Side-chain replacements in a minibinder against an ester cyclase

The target was an ester cyclase from the Terrabacteria group.

Target sequence: MSIETNKSIVRRLFDEGVNGGDRAVVEELVAPDIVTHTPVPGIGPGRAEFLRFLGLFLSAFPEQHTEVHDLIGEDDRVAVLHTHHVTHGGEFMGMPPSGKKASIGGIEIFRVTDGQIAEFWHQDDLLGLMQQLGAIPDPQPA

Starting minibinder: SSEEMRAFIEMLMAQYRNLMEMLAMRIEKTKERIEEVKAAYKNGESGMSKKETKARVKELKQQLKNLRKIYGIANKRLKEAEAFLQ

Folding the sequences together gives this model.
């Protein structure tokens, strides 16, 4: 698969799957046996678990929009620089909804095999999120 | 609990380190690609005009800038996490 084809697959995941809420698109683009290299407590491997992880995110942040800043293709991988713009509208890590707005910078890396996302790494700025929600002290904005 | 919070922060530190390693490799590959594009044009091997070559190099340099920005953010968060555990 070309780098541009792989980038197109990942862009569709974000535009249609995440921002558009189209579950069928996620099921089309994600391999059944996807490996998630970034552990999330209580989330296992496979496409059903990937969908469950996405569902947990959308449950905590029902009002969200993911802004994609760049898609960087290299061999069979696509790196995504993004910002999640969220409202804390559901339970998150034991915290009841606060109604606070937050911006969560992040990077995700996908390996694309045979036209489907086969491997996934993610790093959202969770420490920064916890600071914005007031769960962890902000080390000094000024 | 403080044990759970420490384990969580240590997990985040490991994830930031792994990400930084991957980003460092991609930064080096992007730098190499820039030199390959320039060399292919200079040697008459690319099939691109001078203007197309400059546009491609500019695009790759923007990608490099974005990779370095992500790397810097990850490093900053790693340092903040280390300080939190002190």
């Amino acid at each position: 698969m070309s780098i541009e084809t792989n980038k197109s697959i990942v862009r569709r995941l974000f535009d249609e799957g995440v921002n558009g809420g189209d579950r069928a698109v996620v099921e089309e683009l994600v391999a059944p046996d996807i490996v998630t290299h970034t552990p999330v407590p209580g989330i296992g491997p496979g496409r059903a678990e990937f969908l469950r992880f996405l569902g947990l995110f959308l449950s905590a942040f029902p009002e969200q929009h993911t802004e994609v800043h760049d898609l960087i293709g290299e061999d069979d991988r696509v790196a995504v620089l993004h910002t999640h713009h969220v409202t804390h509208g559901g339970e998150f890590m034991g915290m009841p909804p606060s109604g606070k707005k937050a911006s969560i910078g992040g990077i995700e890396i996908f390996r694309v095999t045979d036209g489907q996302i086969a491997e996934f790494w993610h790093q959202d700025d969770l420490l920064g999120l916890m600071q914005q929600l007031g769960a962890i002290p902000d080390p000094q904005p000024a | 609990s403080s044990e759970e919070m420490r384990a969580f922060i240590e997990m985040l530190m490991a994830q930031y380190r792994n990400l930084m390693e991957m980003l460092a490799m991609r930064i080096e590959k992007t730098k190499e690609r820039i030199e390959e594009v320039k060399a292919a044009y200079k040697n008459g091997e690319s099939g691109m005009s001078k203007k197309e070559t400059k546009a491609r190099v500019k695009e790759l340099k923007q990608q490099l800038k974005n990779l370095r920005k992500i790397y810097g953010i990850a490093n900053k968060r790693l340092k903040e996490a280390e300080a939190f555990l002190q």

All structures and effects described here were computed, and none was measured experimentally.

1. The first design combined F8Q, Q15L and K29R and was predicted to bind far worse than its parent, the starting minibinder. Binder Phe8 had rested against target Met93 and Leu126, Gln15 had met target Thr38, and Lys29 had only grazed Glu74. The variant could not be placed reliably, so its contacts were unknown, but a polar glutamine probably suited the hydrophobic patch poorly.

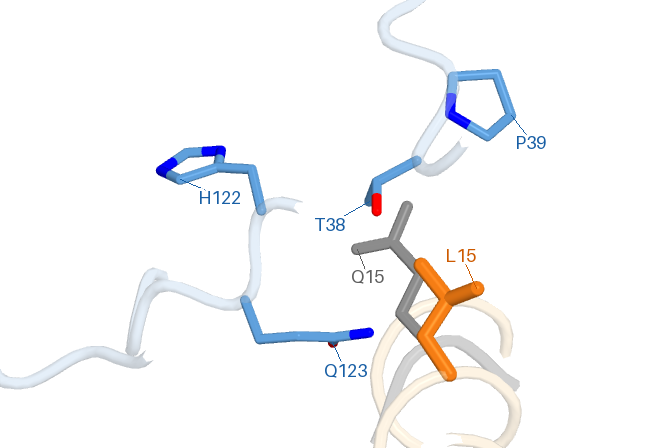
Q15L near target Thr38, Pro39, His122 and Gln123, with the old side chain gray, the new one orange and target residues blue. In every panel, a dashed line is a polar contact in that particular model; only those that persist from model to model count as bonds in the text.

2. With M5F, F8Q and L67F, predicted binding was far weaker, and the binding mode was again uncertain. In the parent, Met5 lay against target Ile136 and Leu67 brushed target Ile72. The recurrence of F8Q cast suspicion on the loss of that ring, although either new phenylalanine could also have been too bulky.

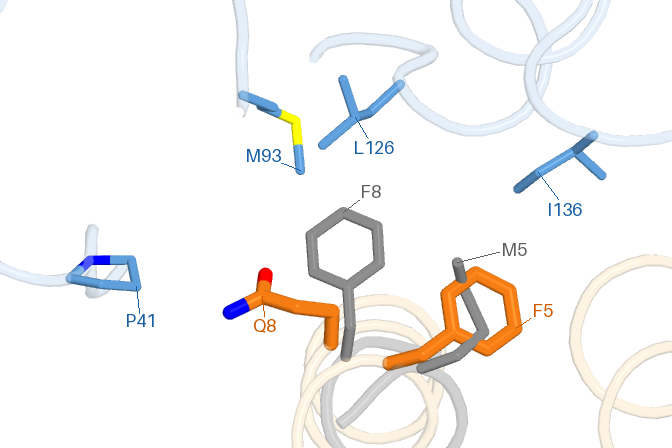
F8Q and M5F with target Pro41, Met93, Leu126 and Ile136, the variant laid onto the earlier design's pose.

3. M11R and L67M together were expected to hurt greatly. Binder Met11 and Leu67 had made only marginal contact with target Pro39 and Ile72, respectively, and no dependable complex emerged for the variant. Such light contacts did not explain so large a loss.

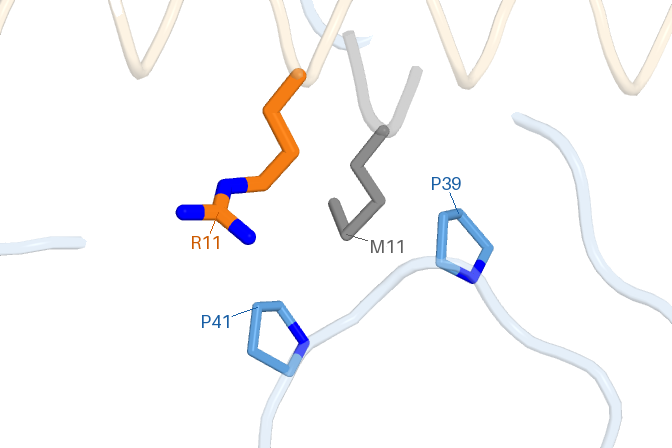
M11R beside target Pro39 and Pro41.

4. The design carrying R26F and I70M was predicted to bind far better and became the parent. Binder Arg26 had placed its positive charge beside target Arg77, whereas Phe26 spread across Ile72, Gly73, Glu74, Arg77, Val78 and Ala79. Binder Met70 kept the isoleucine's contacts with target Leu81 and Ile107 and also reached Ile72, Ala79 and Val80. Elsewhere, binder Gln63 gained a hydrogen bond to target Glu74. Relief of charge repulsion and fuller coverage of the target's strands were both plausible causes.

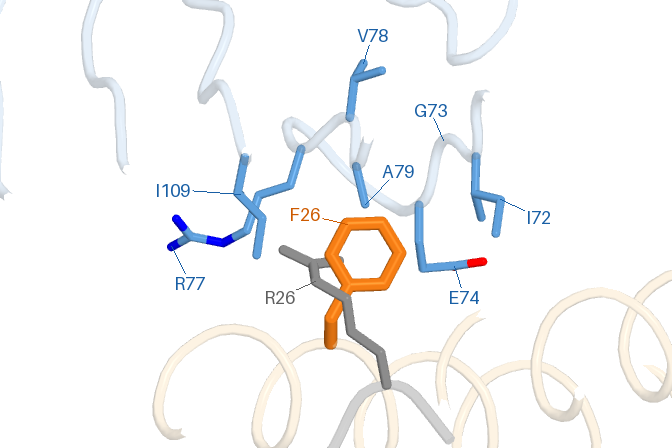
R26F among target Ile72, Gly73, Glu74, Arg77, Val78, Ala79 and Ile109.

5. Y16K, F26L and L67A gave a design that scored far below the parent. Binder Tyr16 had contacted target Gln123, while Lys16 formed a salt bridge with Asp125 and touched Leu127. Leu26 met only target Ile72 and Ile107, and Ala67 left Ile72 to graze Leu81. The binder sat differently, perhaps because two hydrophobic supports had shrunk at once, and the new salt bridge evidently did not compensate.

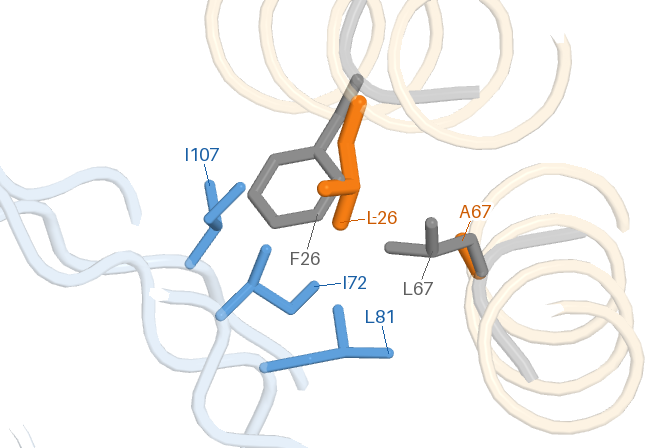
F26L and L67A with target Ile72, Leu81 and Ile107, the old binder laid onto the new pose.

6. The replacements Y16M and N66I were expected to make a stronger binder, and both were carried forward. Met16 contacted target Gln123, as the tyrosine had. On the second helix, Ile66 retained the asparagine's contact with target Asp70 and added Ile72, a natural partner for a hydrophobic side chain. Binder Asn18 gained a hydrogen bond to the backbone of target His37, while the bond from Gln63 to Glu74 disappeared. The added nonpolar contact may have helped, but neither replacement was tested alone.

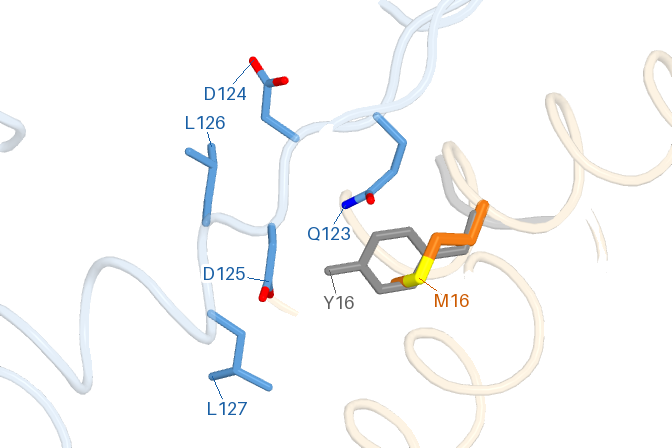
Y16M beside target Gln123, Asp124, Asp125, Leu126 and Leu127.

7. F8M with F26H left predicted binding about the same, and the parent was retained. Binder Met8 preserved the phenylalanine's contacts with target Met93, Leu126 and Met130, suggesting that this patch required hydrophobic bulk more than a ring. His26 touched only target Ile72 and Glu74, so the full reach of Phe26 appeared dispensable.

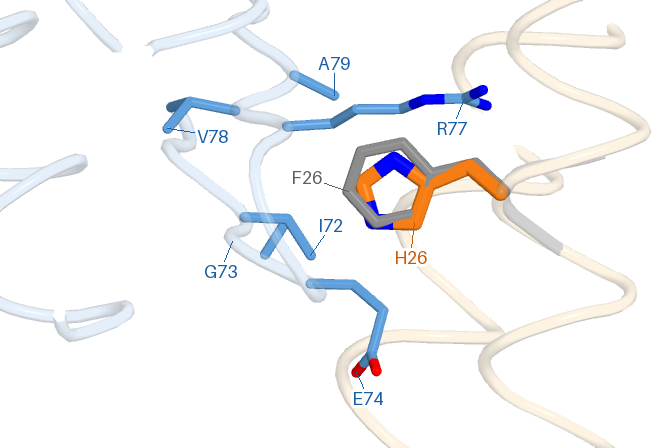
F26H with target Ile72, Gly73, Glu74, Arg77, Val78 and Ala79.

8. A design with L19S and K29R scored about level with the parent and was not kept. Binder Leu19 had nestled against target Ile107, Ile109 and Trp121, whereas Ser19 merely skimmed Ile109, His122 and Gln123. Arg29 preserved the lysine's salt bridge to target Asp75 without its close approach to Arg77. That relief might have offset the lost hydrophobic contact, or Leu19 may have contributed less than its position implied.

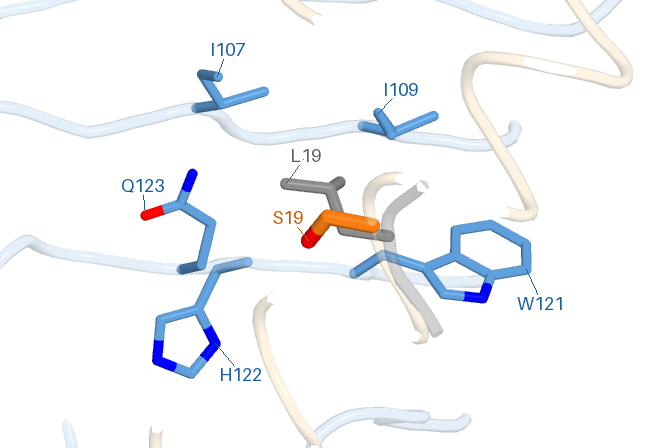
L19S near target Ile107, Ile109, Trp121, His122 and Gln123.

9. Predicted binding was weaker after K29P and I73F. Binder Pro29 gave up the salt bridge to target Asp75 and scarcely reached Glu74. Proline also lacks the backbone NH needed for helical hydrogen bonding and may have distorted the first helix. On the second, Phe73 kept the isoleucine's contact with target Leu81 but lost Ile107, despite its greater size.

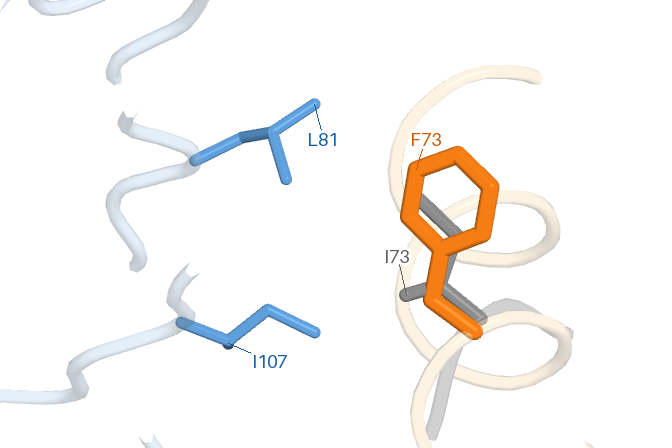
I73F beside target Leu81 and Ile107.

10. The pair L19Y and R56L was predicted to bind far worse. Binder Tyr19 retained the leucine's contacts with target Ile107, Ile109 and Trp121 and added Glu108, while Leu56 lost the arginine's faint contact with Glu74. The binder's second helix lost the salt bridge from Lys69 to Asp70 and the contacts of Ile73 with Leu81 and Arg77 with Gly105. The bulky tyrosine may have wedged that helix away from the target.

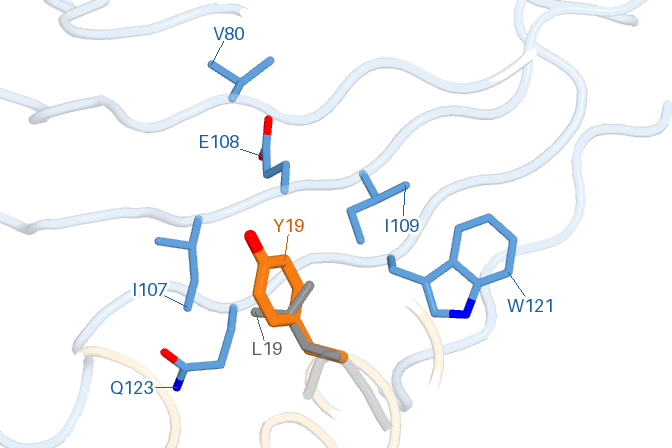
L19Y among target Val80, Ile107, Glu108, Ile109, Trp121 and Gln123.

11. F26H and I66V were expected to make little difference, and the parent stood. Binder His26 contacted target Ile72, Glu74 and Arg77, again a smaller area than phenylalanine had covered, while Val66 matched the isoleucine's contacts with Asp70 and Ile72. A flat, largely uncharged ring at position 26 and a small branched hydrophobic residue at 66 appeared sufficient.

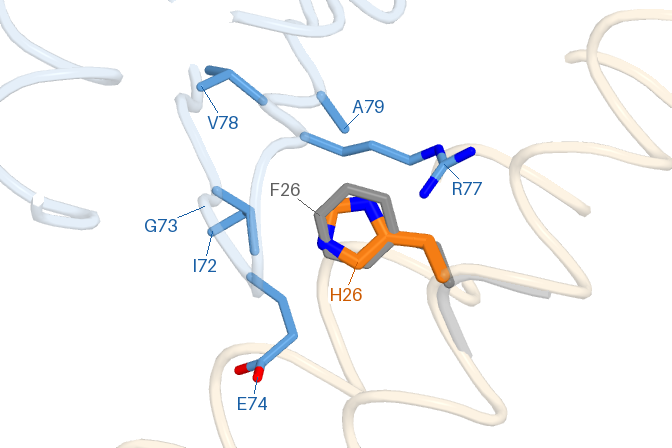
F26H against target Ile72, Gly73, Glu74, Arg77, Val78 and Ala79.

12. The design combining Q15N, K29L and Q63N scored above the parent and replaced it. Binder Gln15 had simply rested on target Thr38, whereas the shorter Asn15 also hydrogen-bonded to the backbone of Thr38 and Pro39. Leu29 lay along target Glu74, Asp75 and Arg77, giving up the lysine's salt bridge to Asp75 but also its repulsion from Arg77. Binder Arg33 took over the pairing with Asp75, and Asn63 remained against Ile72, as the glutamine had been. Binder Met11 gained contact with target Val40, although Glu59 approached the like-charged Glu4. The new hydrogen bonds and the shifted salt bridge could both have contributed.

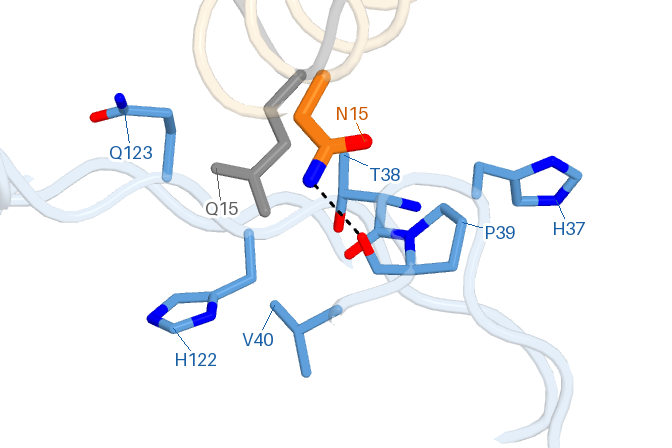
Q15N near target His37, Thr38, Pro39, Val40, His122 and Gln123.

13. With N15Q and N18E, predicted binding was essentially unchanged, and neither replacement was adopted. Binder Gln15 kept the hydrogen bond to the backbone of target Pro39 but not that to Thr38. Glu18 lay against target His37 and Thr38 without the asparagine's bond to His37. These lost bonds therefore seemed to matter little, which argued against crediting the previous gain to Asn15 alone.

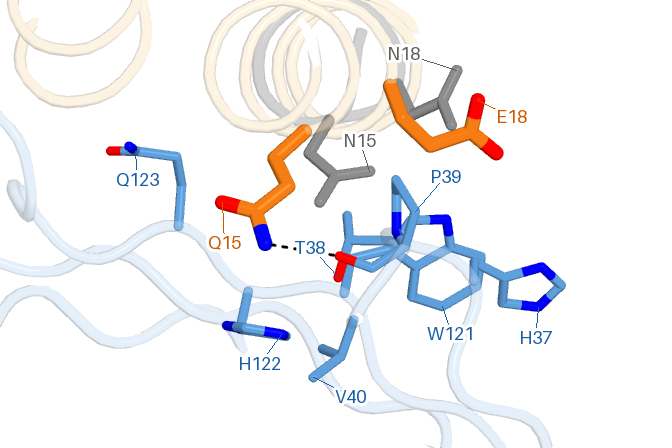
N15Q and N18E with target His37, Thr38, Pro39, Val40, Trp121, His122 and Gln123.

14. R56V, A74F and E80L were together expected to hurt. Binder Phe74 met target Ile107 and Gln123, where alanine had hardly reached Ile107, and Leu80 removed a negative charge from beside target Asp125. However, Val56 abandoned the arginine's salt bridge to target Glu74, binder Arg33 lost its bridge to Asp75, and Ile73 left Leu81. These losses, possibly compounded by crowding from Phe74, appeared to outweigh the gains.

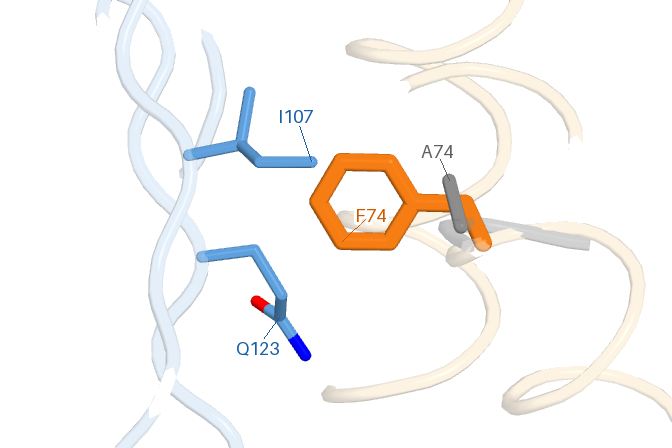
A74F beside target Ile107 and Gln123.

15. M5S, F26L and A81R yielded what was expected to be a weaker binder. Ser5 lost the methionine's contact with target Ile136. Leu26 touched only target Arg77 and Ile109, leaving Gly73, Glu74, Val78 and Ala79, and binder Arg56 lost its salt bridge to Glu74. Arg81 hydrogen-bonded to the backbone of target Asp124, where alanine had just brushed Leu127, but this apparently could not repay the losses.

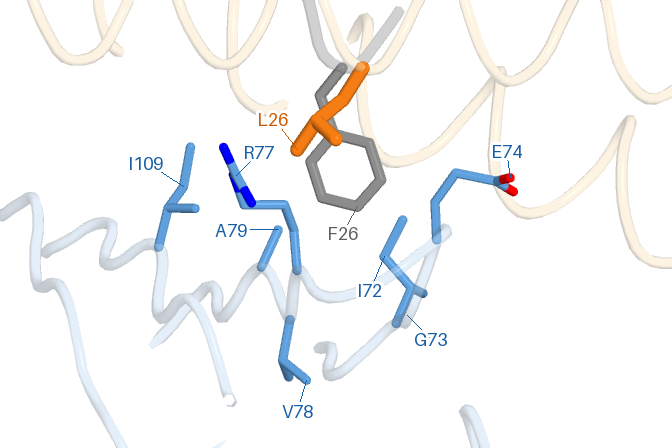
F26L with target Ile72, Gly73, Glu74, Arg77, Val78, Ala79 and Ile109.

16. For L29I with L67A, predicted binding was far weaker. The binder adopted a different pose, in which Ile29 met target Ile72 instead of Glu74, Asp75 and Arg77, and Ala67 moved from Ile72 to Leu81. Both designs containing L67A had shifted, suggesting that the leucine helped to seat the binder, although the isoleucine's branching near the backbone could also have interfered.

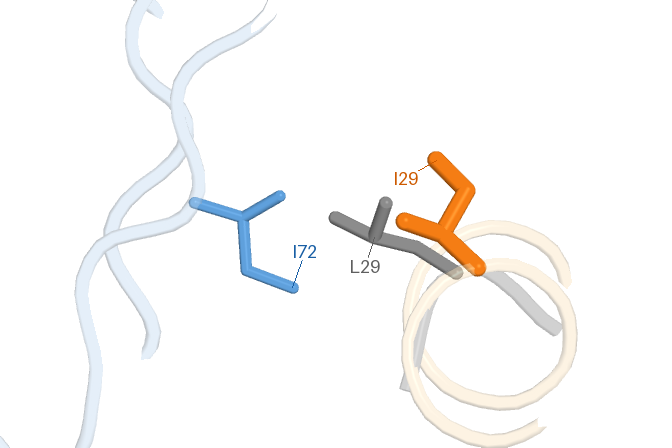
L29I near target Ile72, the old binder laid onto the new pose.

The best design overall was design 12, which carried Q15N, Y16M, R26F, K29L, Q63N, N66I and I70M and was predicted to bind far better than the starting minibinder.

Final sequence: SSEEMRAFIEMLMANMRNLMEMLAMFIELTKERIEEVKAAYKNGESGMSKKETKARVKELKQNLKILRKMYGIANKRLKEAEAFLQ

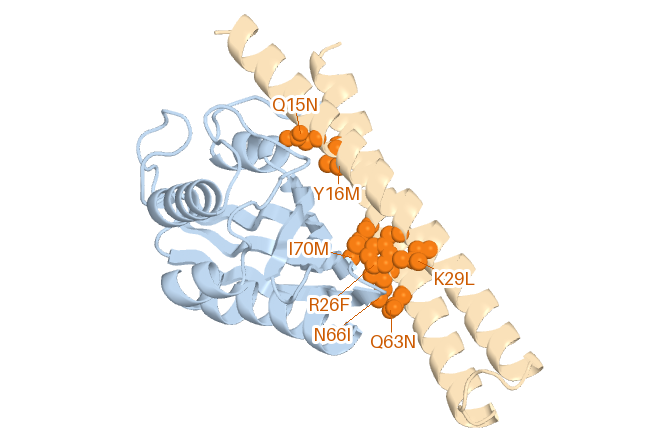
The whole final complex, with the target pale blue, the binder pale orange and side chains that differ from the start shown as orange spheres.

The predictions favored hydrophobic coverage of the target's strands around Ile72, Ala79, Leu81 and Ile107, supplied by binder Met70, Ile73, Leu67 and isoleucine or valine at 66. Near target Arg77, they favored a ring at binder position 26, either phenylalanine or histidine, and leucine at 29. The target's acidic residues Asp70, Glu74 and Asp75 paired with binder Lys69, Arg56 and Arg33. The patch formed by target Met93, Leu126 and Met130 suited phenylalanine or methionine at binder position 8, while the loop from His37 to Pro39 accepted either asparagine or glutamine at 15.

Because the replacements were always combined, the cautions remained inferences. The predictions argued against positive charge close to target Arg77 and, in the binder, against glutamine at 8, tyrosine at 19, leucine at 26, proline at 29, and loss of Met5 or Arg56. Leu67 appeared especially worth keeping, since every design that replaced it was predicted to bind far worse.